Fitting a nanobody to an acidic protein surface

How does a binder grip a surface where acidic side chains, which favour water, lie among tyrosines and small residues? Covering a carboxylate costs energy unless a partner replaces that water, while nonpolar contacts depend on fit. This is the problem posed by immunity protein 10 of a polymorphic toxin system from Undibacterium.

Target sequence: MIIQFSASEAAMDTEYETVTTGVTNGEEYLLFQRHEIHGDEDDTGVYIEYQDQCQAGENIVASVSLSRNLLTVILAAPLYQRKEISSFEICLNISDAQFTALRQGLEFTFWDRMDQLLIVE

Starting nanobody: QVQLVESGGGLVQAGDSLRLSCAASGRTGSIVTVAWFRQAPGKEREFVAAIRRFFGFTYYADSVRGRFTISKDNAKNTVNLRMNSLKSEDTAIYYCAAIVKYGPVDISDPDEYDYWGQGTQVTVSS

Modelled complex:
Amino acid sequence: MIIQFSASEAAMDTEYETVTTGVTNGEEYLLFQRHEIHGDEDDTGVYIEYQDQCQAGENIVASVSLSRNLLTVILAAPLYQRKEISSFEICLNISDAQFTALRQGLEFTFWDRMDQLLIVE
Amino acid sequence: QVQLVESGGGLVQAGDSLRLSCAASGRTGSIVTVAWFRQAPGKEREFVAAIRRFFGFTYYADSVRGRFTISKDNAKNTVNLRMNSLKSEDTAIYYCAAIVKYGPVDISDPDEYDYWGQGTQVTVSS
Repeated sequence: MIIQFSASEAAMDTEYETVTTGVTNGEEYLLFQRHEIHGDEDDTGVYIEYQDQCQAGENIVASVSLSRNLLTVILAAPLYQRKEISSFEICLNISDAQFTALRQGLEFTFWDRMDQLLIVE
Repeated sequence: QVQLVESGGGLVQAGDSLRLSCAASGRTGSIVTVAWFRQAPGKEREFVAAIRRFFGFTYYADSVRGRFTISKDNAKNTVNLRMNSLKSEDTAIYYCAAIVKYGPVDISDPDEYDYWGQGTQVTVSS
């Protein structure tokens, strides 16, 4: 199953211990998280969450493709719940500043597996 | 460490409104989700509402949906529960709780919560 929605907002939040990056339209969201300190014992890899913490997983992303108007995410393994979901296609209607935050957050999240992240101009 | 302190409880009549606040302090940047639970005498703690810190998405138990509103005030580092159309069945001790670890969790399960406040009493009389 492919999840499709249009996002009107994107953000990156640098917390004390985590970097969180995501997109939303106010009704649906997709977010990623990575531990702030690379290689730390709490750095368990790439976390992804769709709509609810029970619809999430760690290290289950096969690839992410990001262009100015489209975010595509392909899963290599299922979410904890909603296991029928295999990919996301999210149209981006966001500002240049929000796109920059989204791109920077994804680059941070995938720092040790950049072959899974494709930035398309 | 995170500390949570509830306030705003009291005695009200059925049909009234009441606003609870949960003040967070300490390493509050680690908070993923804040929730309200309640416990009536002789019953187990039950989920009331939660707010996901990132993007501010909210979740409600069916028994309170449409009557209660959870919100956050980032400037004050508080999470609020506005309770409208209160019923005698809403009488309970209300607890604020926080999850500080990312991961797949059932947000309605009190065992998933890392930090708890001491609670505030809400009593709704007929």

Numbering is sequential along each chain, rather than by an antibody scheme. All structures and outcomes here are computed, and none has been checked by experiment. Each variant is built on, and compared with, the best design so far.

Q: Binder Arg27, in CDR1, touches target Tyr16 and pairs with Glu17. Binder Phe54, in CDR2, covers target Ala11, Asp13, Thr20, Thr21, Gly22 and Leu31. How does Arg27→His/Phe54→Trp affect complex formation?

A: It is predicted to be strongly disfavoured, with no reliable bound arrangement. Tryptophan may be too bulky and histidine too short to reach Glu17, but their effects cannot be separated.

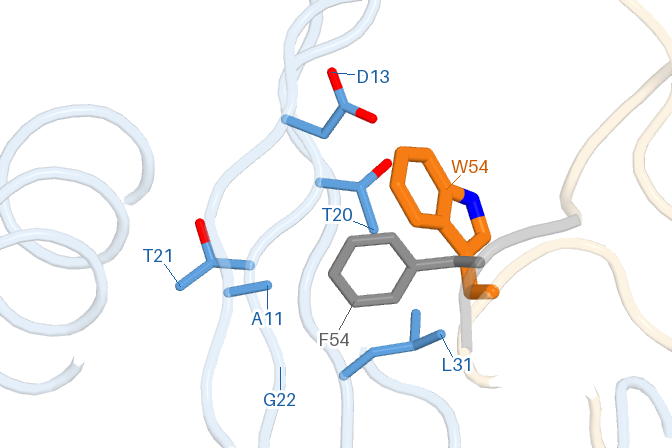
Phe54→Trp near Ala11, Asp13, Thr20 and Leu31, with the old side chain gray, the new one orange and target residues blue. Each close-up shows one of several predicted models, with close polar atoms joined by dashes; a bond that most other predictions lack is treated as absent in the text.

Q: Binder Phe57, in CDR2, lies along target Gly26, Glu27, Glu28 and Tyr29. Will Phe57→Val let the binder engage more strongly?

A: No, far less strongly, the prediction says. No dependable pose emerges, perhaps because a short, branched side chain cannot span this stretch as a ring does.

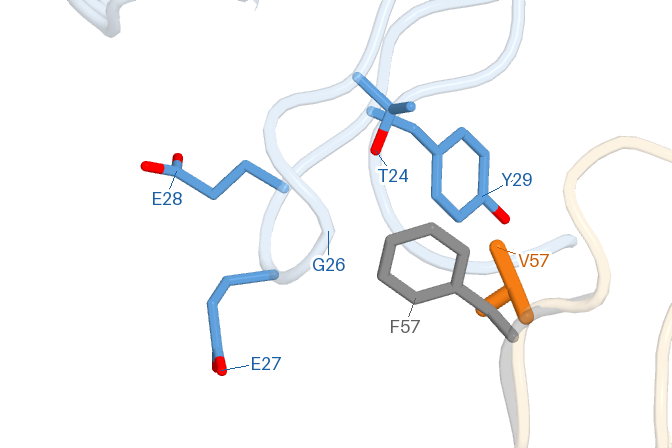
Phe57→Val beside target Gly26, Glu27, Glu28 and Tyr29.

Q: Binder Val105, in CDR3, rests against target Gln53 and makes backbone hydrogen bonds with Gln53 and Cys54. Binder Arg27 still meets target Tyr16 and Glu17. What happens to binding in the Arg27→Gln/Val105→Thr variant?

A: It is predicted to drop sharply, and the docking becomes uncertain. Glutamine removes a charge and threonine makes a packing side chain more polar; either could contribute.

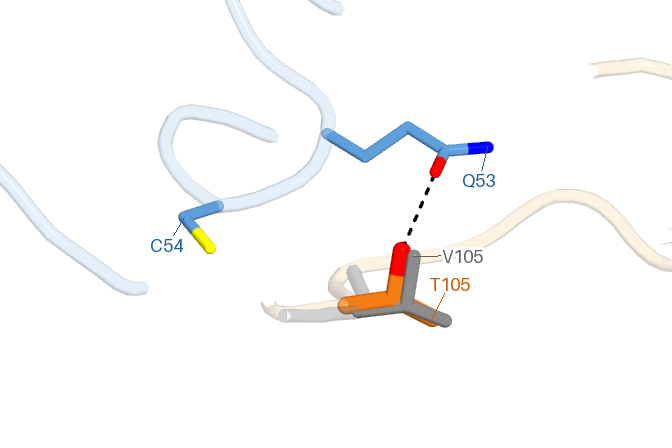
Val105→Thr beside target Gln53 and Cys54.

Q: Does Phe57→Trp, enlarging the binder's ring along target Gly26 to Tyr29, represent an improvement?

A: No, a large predicted regression, without a trustworthy pose. Alongside the valine result, this suggests that size and shape matter here more than hydrophobicity alone.

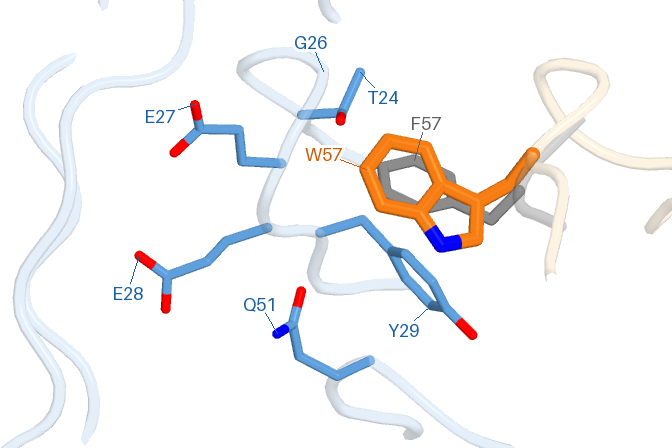
Phe57→Trp near target Thr24, Gly26 to Tyr29, and Gln51.

Q: Binder Phe55, in CDR2, contacts target Glu9, Ala11, Gly22, Val23, Thr24 and Tyr29, while binder Ile99, in CDR3, grazes target Gln53. Does Phe55→Leu/Ile99→Val improve, impair or maintain binding?

A: It is expected to impair binding severely, leaving no credible pose. Losing the broad ring is the likelier cause, though neither substitution is tried alone.

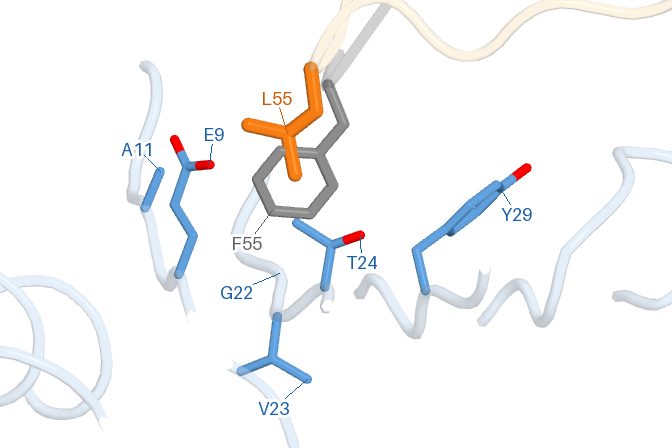
Phe55→Leu near target Glu9, Ala11, Gly22, Val23, Thr24 and Tyr29.

Q: With Phe54→Val, at the binder position covering target Ala11, Gly22 and Leu31, is binding tightened or loosened?

A: Greatly loosened, by the look of the prediction, which settles on no clear complex. Small target residues leave room above the strands, and valine probably cannot fill it.

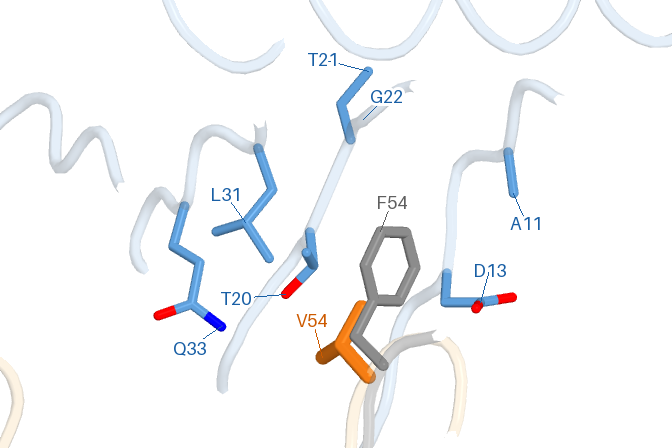
Phe54→Val near target Ala11, Thr20, Gly22 and Leu31.

Q: Binder Val32, in CDR1, only brushes target Gln53. What does Val32→Pro do to complex formation?

A: It is predicted to be disfavoured. Proline makes no lasting target contact. Binder Phe57 and Val100 pick up target Thr24 and Tyr16 respectively, while binder Tyr102 loses its hydrogen bond to target Thr20. Valine may help shape its own loop.

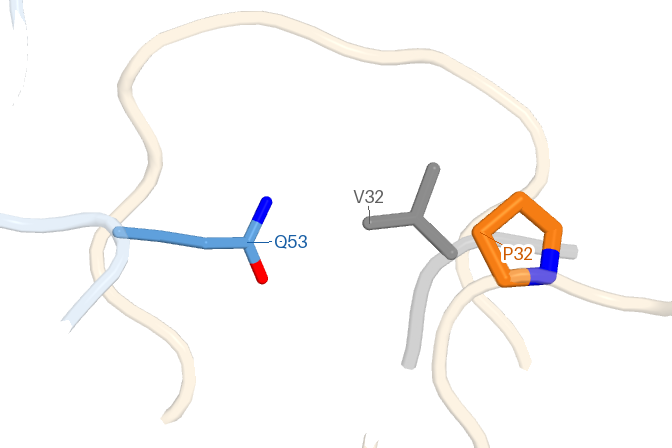
Val32→Pro near target Gln53.

Q: Binder Tyr59, in CDR2, hydrogen-bonds to target Tyr29 and the backbone of Gln51. Will Tyr59→Asn give stronger engagement?

A: No, the modelled engagement is weaker. Asparagine just skims target Gln51 and Asp52, apparently too short to make tyrosine's bonds. Binder Phe55 also loses target Tyr29, and binder Tyr102 its bond to target Thr20.

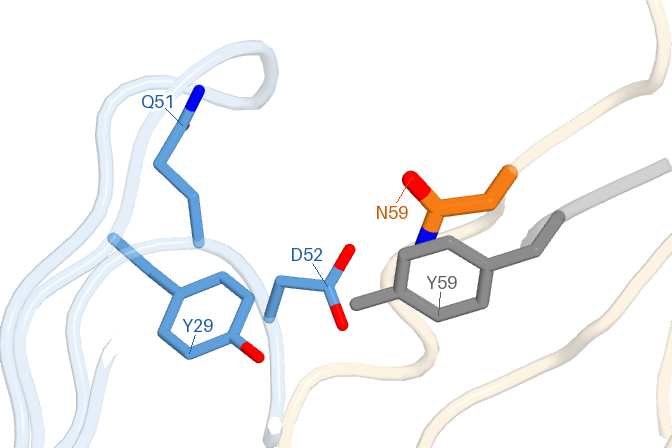
Tyr59→Asn near target Tyr29, Gln51 and Asp52.

Q: Binder Ile107, in CDR3, leans on target Gln53, and binder Arg27 meets target Tyr16 and Glu17. What happens to binding with Arg27→Val/Ile107→Arg?

A: It is predicted to go up, and both substitutions are carried forward. Val27 keeps target Tyr16 but gives up Glu17, while Arg107 forms a salt bridge with target Asp52. Binder Pro104 gains target Tyr47, and binder Tyr102 loses its bond to target Thr20. The new charge pair may be better placed than the old, though the credit cannot be divided.

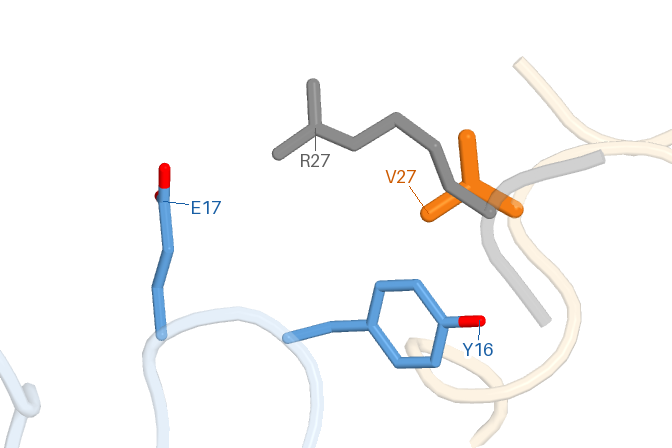
Arg27→Val beside target Tyr16 and Glu17.

Q: Binder Gly103, in CDR3, hydrogen-bonds through its backbone to target Gln53. Does Gly103→Arg improve binding?

A: Yes, a large predicted improvement, and this becomes the best design so far. The backbone bond survives, and binder Arg52 now packs against and hydrogen-bonds to target Gln53. Binder Tyr102 trades target Thr18 for Leu31, and binder Phe57 lets go of target Glu28. Arg103 gains no contact itself, so the cause is unclear. It may stiffen the loop or add useful positive charge near an acidic surface.

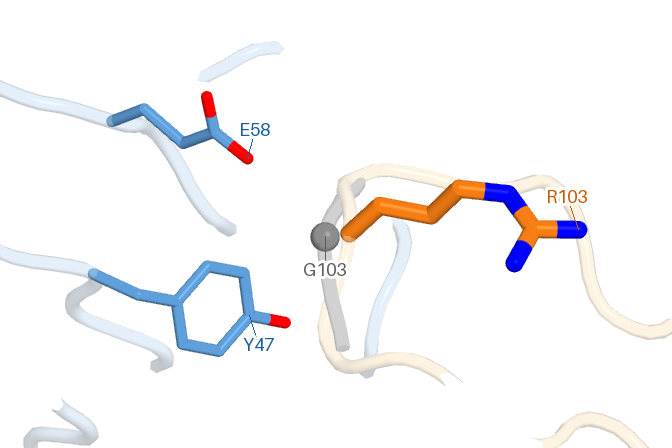
Gly103→Arg with target Tyr47 and Glu58.

Q: Binder Gly29, in CDR1, lightly touches target Glu15 and Tyr16, and binder Phe54 still covers the patch around target Gly22. Does Gly29→Leu/Phe54→Tyr improve, impair or maintain binding?

A: It likely impairs binding badly, according to the model. Leu29 adds no contact. Tyr54 hydrogen-bonds to the backbone of target Ala11 but loses Thr21 and Gly22. Binder Val27 leaves target Tyr16, and binder Arg53 loses a salt bridge with target Asp13. The hydroxyl may displace the ring, although leucine could also disturb CDR1.

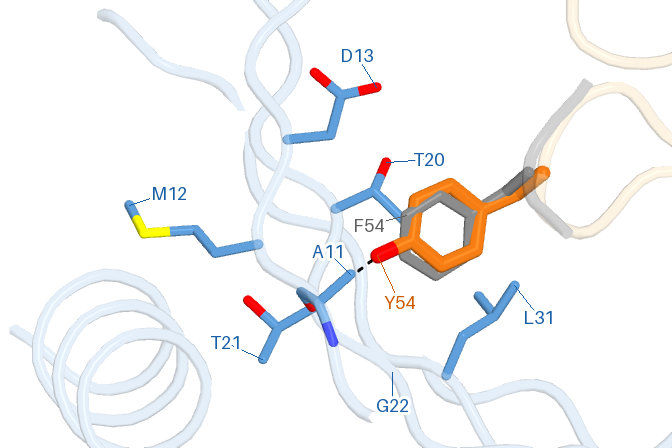
Phe54→Tyr near target Ala11, Asp13, Thr20, Gly22 and Leu31.

Q: The binder's Phe54 ring also borders target Asp13. With Phe54→Arg, is binding tightened or loosened?

A: Much loosened, in the prediction. Arg54 forms salt bridges with target Asp13 and Glu15 and a hydrogen bond to Thr20, but abandons Ala11, Thr21, Gly22 and Leu31. Binder Arg53 loses target Asp13, and binder Arg52 loses target Gln53. The new charge pairs apparently compete with an existing one and cannot repay the lost packing.

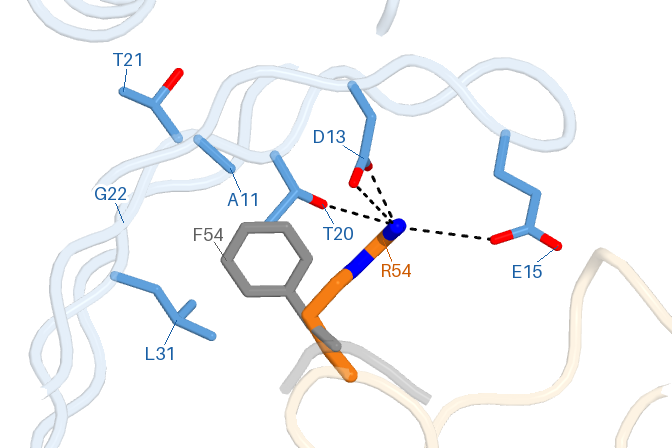
Phe54→Arg near target Asp13, Glu15, Thr20 and Leu31.

Q: Binder Pro104, in CDR3, nestles against target Tyr47, Ala56 and Tyr80. How does Pro104→Leu affect complex formation?

A: It is predicted to be heavily disfavoured. Leucine keeps target Ala56 and Tyr80 but swaps Tyr47 for Cys54. Proline's compact ring probably fits better and steadies a loop whose neighbouring residues bond through their backbone.

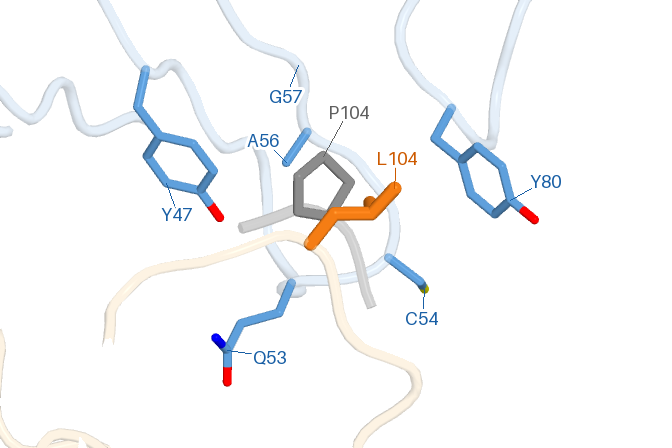
Pro104→Leu near target Tyr47, Cys54, Ala56 and Tyr80.

Q: Binder Phe57 now touches target Gly26, Glu27 and Tyr29, and binder Tyr102, in CDR3, touches target Leu31, Gln33 and Tyr47. Will Phe57→His/Tyr102→Phe strengthen engagement?

A: No, it is predicted to be about as strong, and the pair is not kept. His57 retains target Gly26 and Tyr29 and hydrogen-bonds to the Gly26 backbone. Phe102 retains target Gln33 and Tyr47, exchanging Leu31 for Thr18 and Arg34, while binder Arg52 loses target Gln53. Similar-sized rings seem tolerated, though opposing effects could be cancelling.

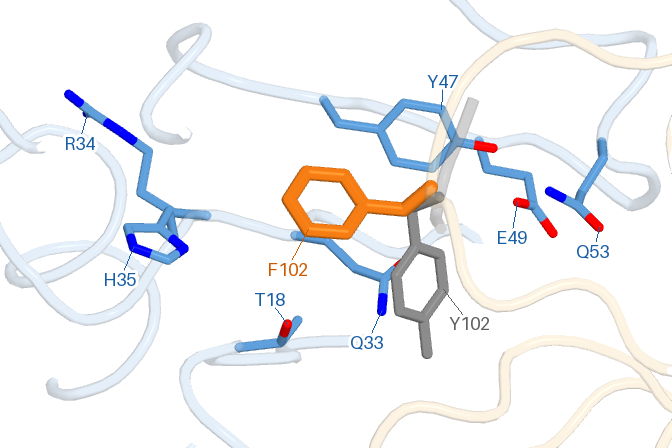
Tyr102→Phe near target Thr18, Gln33, Arg34 and Tyr47.

Q: Binder Val32 remains in glancing contact with target Gln53. What happens to binding in the Val32→Ala variant?

A: It is predicted to go down. Alanine holds no stable target contact, although binder Arg53 gains a hydrogen bond to target Thr20. The contacts explain little; as with proline, CDR1 may be missing valine's support.

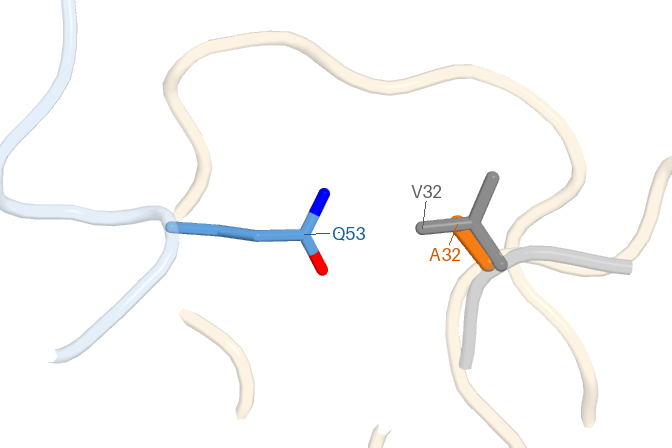
Val32→Ala near target Gln53.

Q: Binder Arg52, in CDR2, pairs with target Glu49 and bonds to Gln53, while binder Phe57 lines target Gly26, Glu27 and Tyr29. Does Arg52→Tyr/Phe57→Ile represent an improvement?

A: No, a steep predicted regression. Tyr52 merely rests on target Gln53, Ile57 keeps only target Tyr29, and binder Phe55 exchanges target Tyr29 for Ala10. Losing the salt bridge and losing the ring may both hurt.

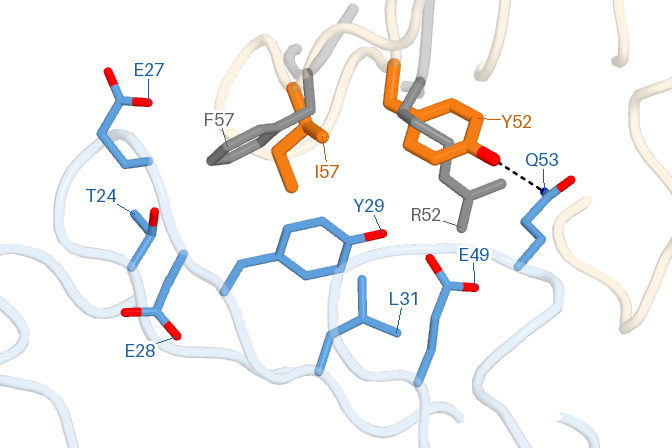
Arg52→Tyr/Phe57→Ile near target Glu27, Tyr29, Glu49 and Gln53.

The best design overall carries Arg27→Val/Gly103→Arg/Ile107→Arg. It has a confidently modelled interface and is predicted to bind far better than the starting nanobody.

Final sequence: QVQLVESGGGLVQAGDSLRLSCAASGVTGSIVTVAWFRQAPGKEREFVAAIRRFFGFTYYADSVRGRFTISKDNAKNTVNLRMNSLKSEDTAIYYCAAIVKYRPVDRSDPDEYDYWGQGTQVTVSS

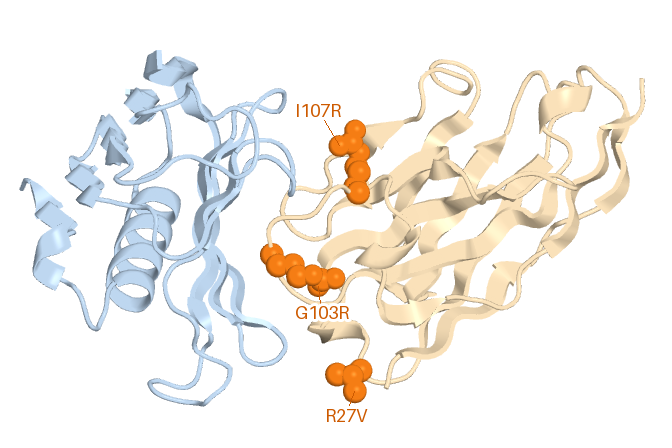
The final complex, with the target pale blue, the binder pale orange and side chains that differ from the start as orange spheres.

The predictions favour a binder that lays flat rings across this target's strands and adjoining loop. Binder position 54 prefers phenylalanine over target Ala11, Gly22 and Leu31, with Phe55 alongside and a similar-sized ring at 57. Binder Tyr59 supplies the reach to hydrogen-bond with target Tyr29 and Gln51. In CDR3, the favoured arrangement has an aromatic ring at 102, arginine at 103, proline at 104 and Val105 bonding backbone to backbone with target Gln53 and Cys54.

Around this packing, binder Arg52, Arg53 and Arg107 meet target Glu49, the Asp13 and Glu15 pair, and Asp52 respectively, while the salt bridge from binder position 27 appears dispensable. The predictions argue against shrinking the CDR2 rings to aliphatic side chains, enlarging them to tryptophan, trading Phe54's packing for charge, or disturbing the binder's Pro104 and the barely contacting Val32.